Biochemist: The target is a cupin domain-containing protein from Pseudoclavibacter alba: MMILTKHETLGTDKSGVRMQLIADASQTGGTATLQRVFLASNEPGASPHVHAYSFEAFFLQNGSMFFLEGECINEVRAGDVVLVPPGVHHAFAAGPCGAEANIVLTPGVERFDYFRLLAEVMEGRRPVGQLKEAGYIYDNVLVESANWEHFLLDHAITGERTEQM

The starting nanobody, numbered sequentially, is: QVKLEESGGGSVQAGGSLRLSCAASGHSFEDSYVGWFRQVPGKEREGVARIRVKRGITWYADSVRDRFTISQDNAKNTVYLQMNSLKLEDTAIYYCTLRQSLGGAWAFGSNVWGQGTQVTVSS

Structural biologist: However plausible they seem, the structures and binding effects here are computed, not measured.

Biochemist: Take W106P with A107P in the binder's CDR3, where neither residue has known contacts because the start cannot be placed reliably. Would this variant be predicted to bind less well?

Structural biologist: No, better, and it becomes the current lead. Pro106 rests on target Met19, Gly45 and Phe92, and Pro107 on Val17, Pro44 and Gly45. The prolines may stiffen the loop into a shape that fits, though neither can be credited alone.

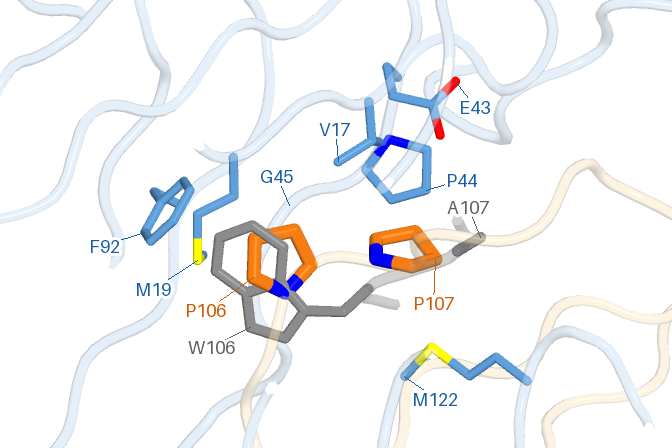
W106P and A107P near target Val17, Met19, Pro44 and Phe92, with old side chains gray, new ones orange and target residues blue. Only one of the repeated predictions is pictured each time, with dashes for its possible hydrogen bonds; the text follows the consensus of the predictions, so the two can differ.

Biochemist: Next come I57T and G103R. Ile57 in CDR2 touches target Glu144, and Gly103's backbone in CDR3 hydrogen-bonds to target Tyr114 and Asn140. Is affinity predicted to be lost or gained?

Structural biologist: Lost, by a wide margin, and no reliable pose remains. Arginine may crowd that close backbone approach, but I57T could contribute too.

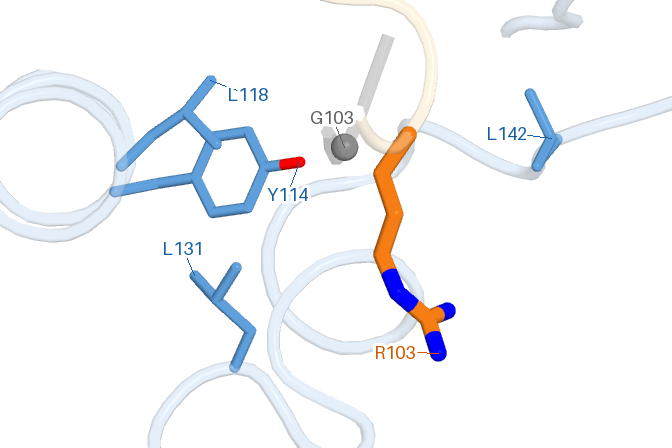
G103R with target Tyr114, Leu118, Leu131 and Leu142.

Biochemist: Phe108 in CDR3 lies against target Leu10, Val17, Met19, Phe115, Leu118, Ala119 and Met122. Would F108L make modelled binding weaker or stronger?

Structural biologist: Probably neither, so the lead stays. Leucine reaches only Leu10 and Ala119, but new CDR2 packing on target Ala146, Glu149 and Leu153 may compensate.

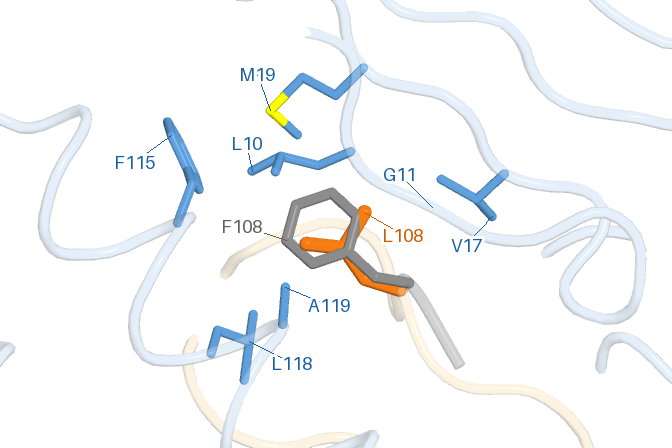
F108L with target Leu10, Val17, Met19 and Leu118.

Biochemist: Assume W59T and P107Y are introduced. Trp59 in CDR2 touches target His150, and Pro107 touches Val17, Pro44 and Gly45. Is binding predicted to drop?

Structural biologist: No, it is predicted to stay level, and neither is kept. Thr59 meets target Glu149, His150 and Leu153, while Tyr107 merely grazes its surroundings. Gains and losses may cancel.

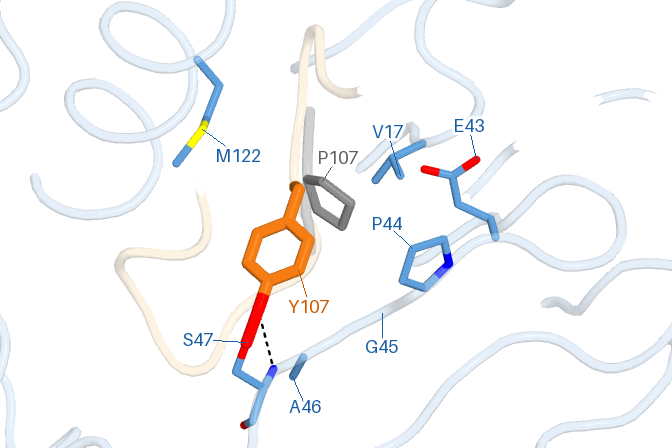
P107Y with target Val17, Glu43, Pro44 and Gly45.

Biochemist: Glu30 in CDR1 contacts target Val128, and Leu102 in CDR3 contacts target Met122 and Leu131. Do E30P and L102P together enhance predicted binding?

Structural biologist: No, they diminish it, and the pose becomes uncertain. Proline restricts the backbone and removes its amide hydrogen, which either loop might tolerate poorly.

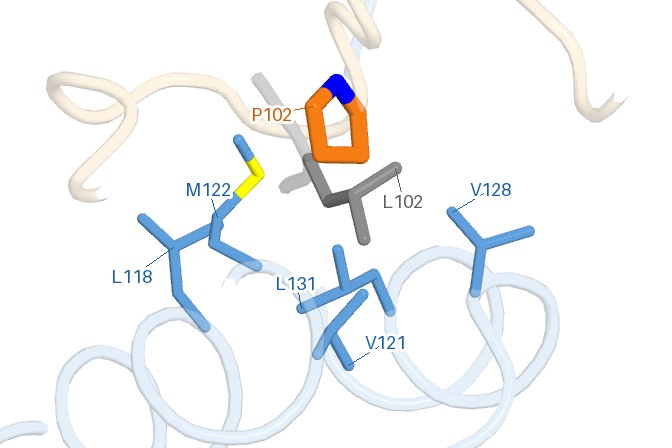
L102P with target Met122, Val128 and Leu131.

Biochemist: Gly104 in CDR3 brushes target Ala46, Ser47, His49, Tyr114, Asn140 and Leu142. Does G104L leave the target more firmly bound in the model?

Structural biologist: No, far less firmly, with no dependable pose. What looks like room to fill may be too tight for leucine.

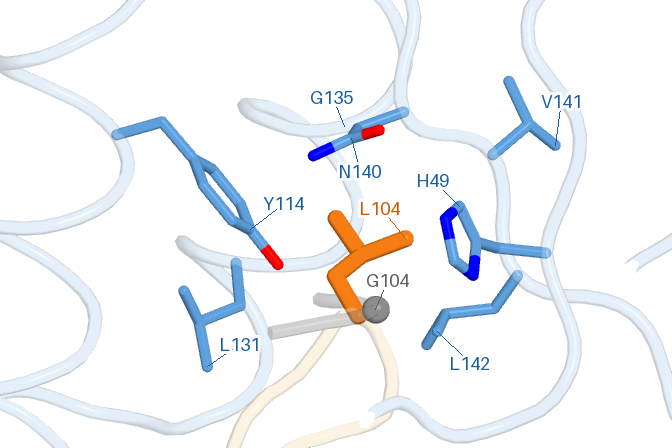
G104L with target His49, Tyr114, Asn140 and Leu142.

Biochemist: Would G104N, putting a polar side chain among those same neighbors, be expected to bind less well than the current lead?

Structural biologist: Yes, less well, again without a settled pose. Since polar and nonpolar replacements both suffer, the site probably needs glycine's small size or backbone freedom.

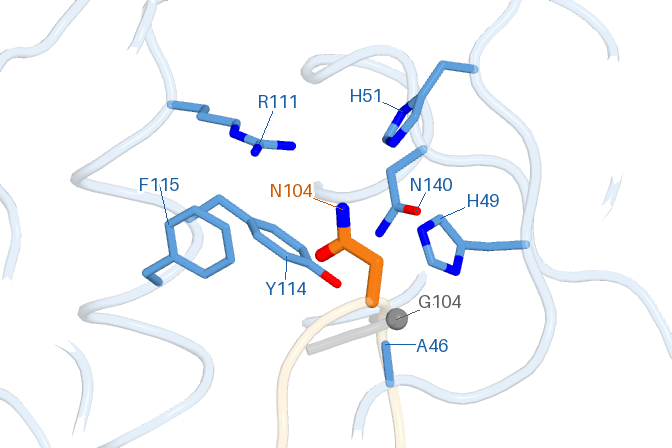
G104N with target Ala46, His49, Tyr114 and Asn140.

Biochemist: Arg50 in CDR2 forms a salt bridge with target Glu149. Does R50S lose or gain predicted affinity?

Structural biologist: It loses affinity, and the model cannot place it reliably. Serine presumably lacks the reach and charge that suit this acidic stretch.

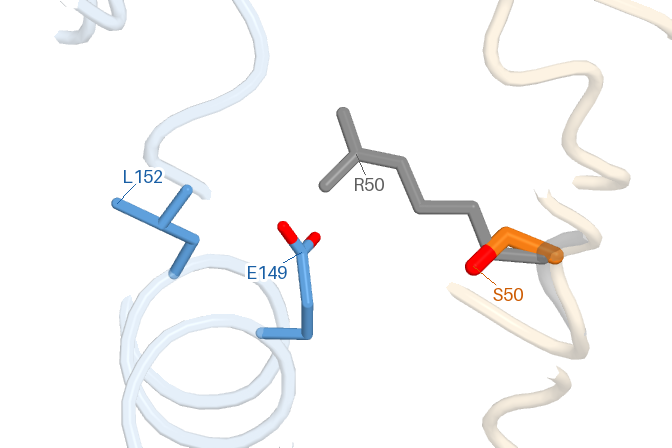
R50S laid onto the earlier design's pose, with target Glu149 and Leu152.

Biochemist: Pro106 sits against target Met19, Gly45 and Phe92. Would P106F be predicted to bind weaker or stronger?

Structural biologist: Weaker, most likely, and no clear pose emerges. The start, with tryptophan here, also lacks one, suggesting that a compact, rigid residue fits better than an aromatic.

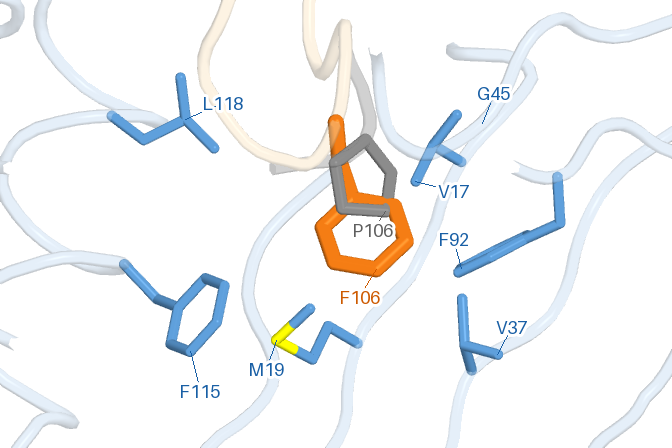
P106F with target Met19, Gly45 and Phe92.

Biochemist: Asp31 in CDR1 has no consistent target contact. With D31Y, is binding predicted to drop?

Structural biologist: No, it is predicted to rise, making this the current lead. Tyr31 packs against target Val128 and Lys132 and hydrogen-bonds to the lysine. Its ring and hydroxyl probably suit this partly nonpolar, partly polar spot, though contacts shift elsewhere too.

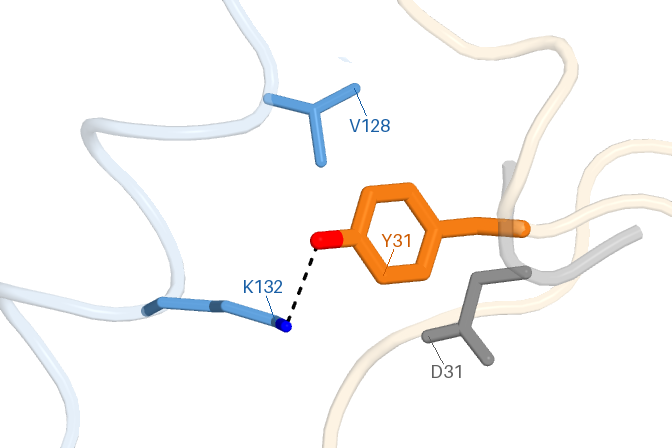
D31Y with target Val128 and Lys132, the old binder laid onto the new pose.

Biochemist: Arg52 in CDR2 lies against target Glu149 and forms a salt bridge with it. Does R52S enhance modelled binding?

Structural biologist: Yes, greatly, and it is the new lead. Ser52 hydrogen-bonds to Glu149 instead. In CDR1, His27 gains hydrogen bonds to the backbone of target Val121 and Met122, and Tyr33 gains packing on Leu152. Shedding bulk may let the binder settle better, outweighing the salt bridge.

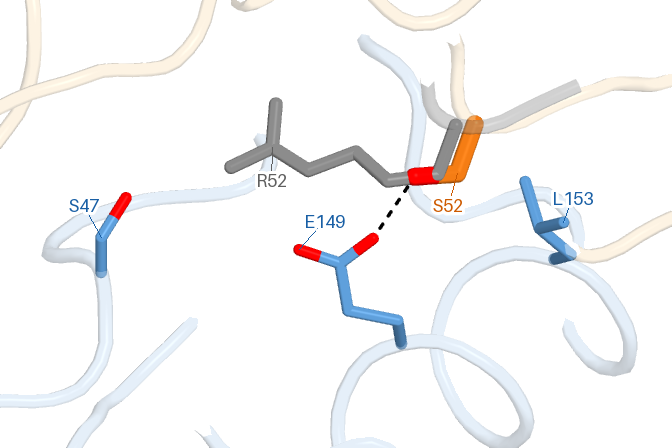
R52S with target Ser47, Glu149 and Leu153.

Biochemist: Phe108 now touches target Leu10, Gly11, Val17, Met19, Leu118 and Ala119. In this background, does F108L hold the target more firmly in the prediction?

Structural biologist: No, less firmly. Leucine misses Gly11 and Val17, and neighboring Gly109 loses its backbone hydrogen bond to target Ser15. Leucine covers less of the patch in both backgrounds, perhaps with less compensation here.

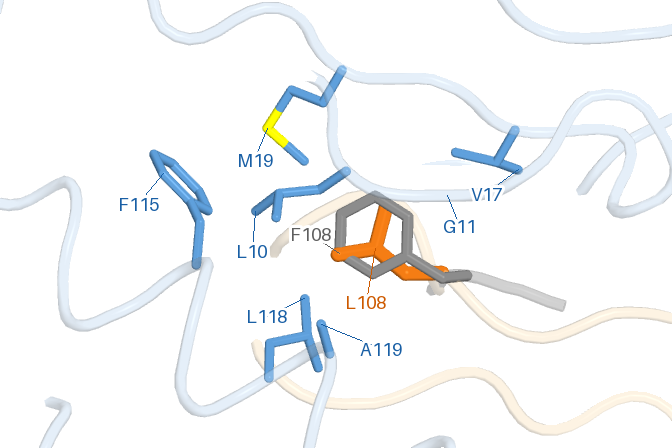
F108L with target Leu10, Gly11, Val17 and Met19.

Biochemist: Tyr33 rests on target Leu152, Leu153 and Thr158. Would Y33I be predicted to bind less well than the current lead?

Structural biologist: Yes, much less well. Isoleucine keeps Leu153 and Thr158 but misses Leu152, and His27's hydrogen bonds disappear. The broad ring may help position CDR1.

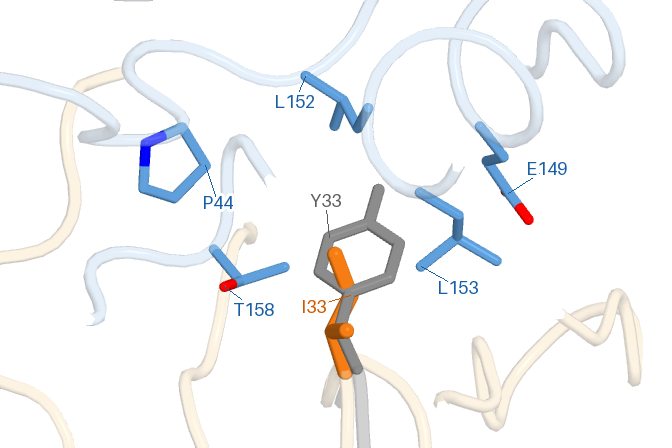
Y33I with target Leu152, Leu153 and Thr158.

Biochemist: Leu102 now contacts target Met122, Val128 and Leu131. Does L102V lose or gain computed affinity?

Structural biologist: Neither, and leucine stays. Valine retains only Leu131, and His27 loses its bond to Val121, so those lost contacts seem individually dispensable.

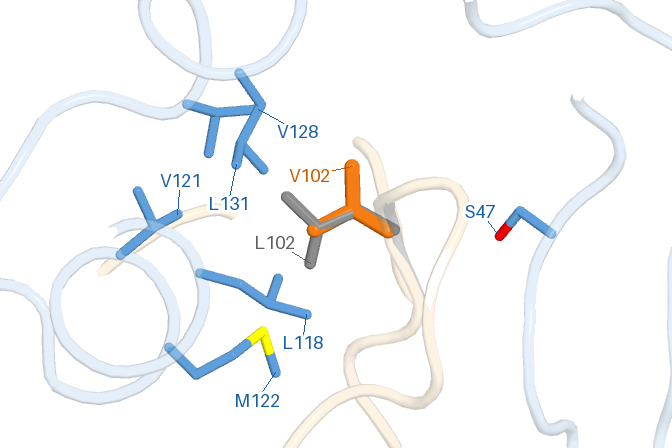
L102V with target Met122, Val128 and Leu131.

Biochemist: His27 bonds to the backbone of target Val121 and Met122 and touches Gly124, while Pro107 now leans on Met122. Would H27N with P107R make predicted binding weaker or stronger?

Structural biologist: Much weaker, most likely, with no trustworthy pose. Asparagine may fall short of that backbone, or arginine may unsettle CDR3; the effects cannot be separated.

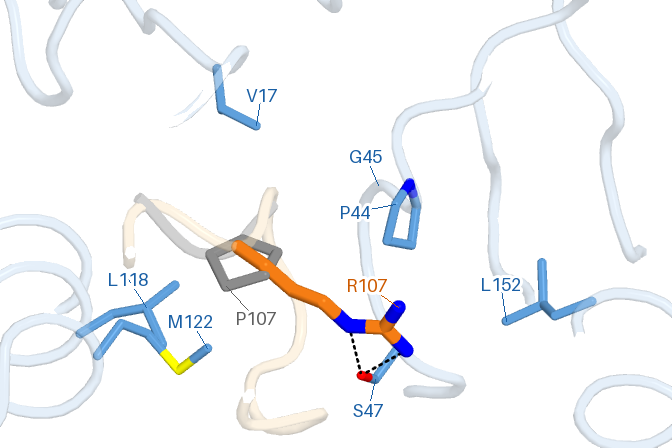
P107R with target Val17, Pro44, Gly45 and Met122.

Biochemist: Gln100 in CDR3 touches target Met122. Assuming the substitution Q100V, is binding predicted to drop?

Structural biologist: Yes, it is predicted to drop sharply. Valine still touches Met122, so the local contact does not explain it. His27 loses its bonds to the target backbone and Tyr31 its bond to Lys132, hinting that the branched side chain displaces CDR1.

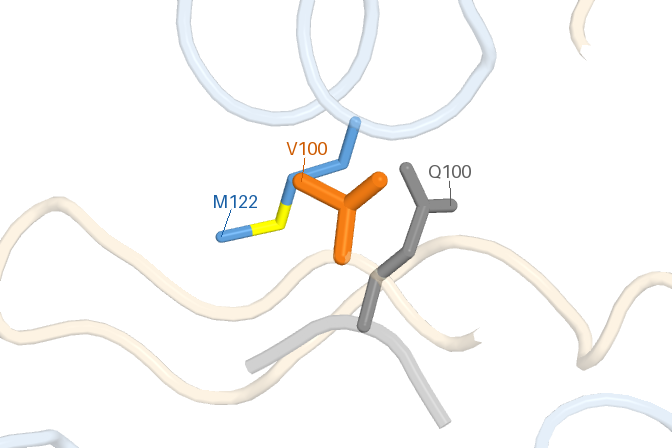
Q100V with target Met122.

Biochemist: Which design is best overall, and what does this target want?

Structural biologist: The best carries W106P, A107P, D31Y and R52S, has a confidently modelled interface, and is predicted to bind far better than the start: QVKLEESGGGSVQAGGSLRLSCAASGHSFEYSYVGWFRQVPGKEREGVARISVKRGITWYADSVRDRFTISQDNAKNTVYLQMNSLKLEDTAIYYCTLRQSLGGAPPFGSNVWGQGTQVTVSS

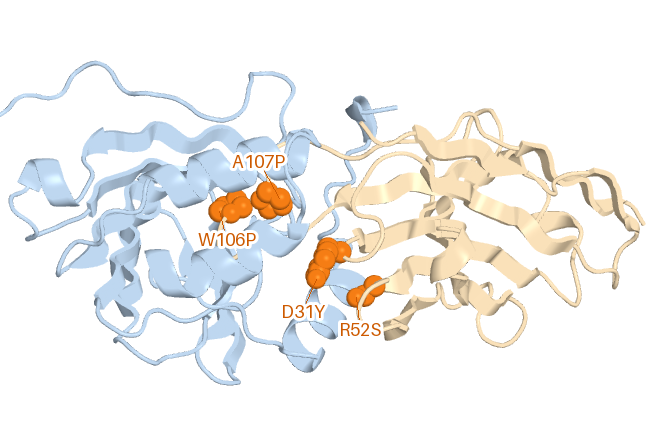
The whole final complex, target pale blue and binder pale orange, with side chains that differ from the start as orange spheres.

Structural biologist: The predictions favor a compact CDR3 tip, with prolines at 106 and 107 and Phe108 spread over the target's hydrophobic patch around Leu10, Val17, Met19 and Leu118. Glycine suits 104, whose backbone bonds to target His49, Tyr114 and Asn140, and probably 103. Position 102 accepts leucine or valine.

In CDR1, they favor tyrosine at 31 against target Val128 and Lys132, and at 33 against Leu152 and Leu153, with His27 reaching the target backbone. In CDR2, they favor small, polar Ser52 facing target Glu149 and long, positive Arg50, which now pairs with target Glu160.

They argue against adding a side chain at 104, an aromatic at 106, trimming Arg50, Tyr33 or Phe108, and valine in place of Gln100.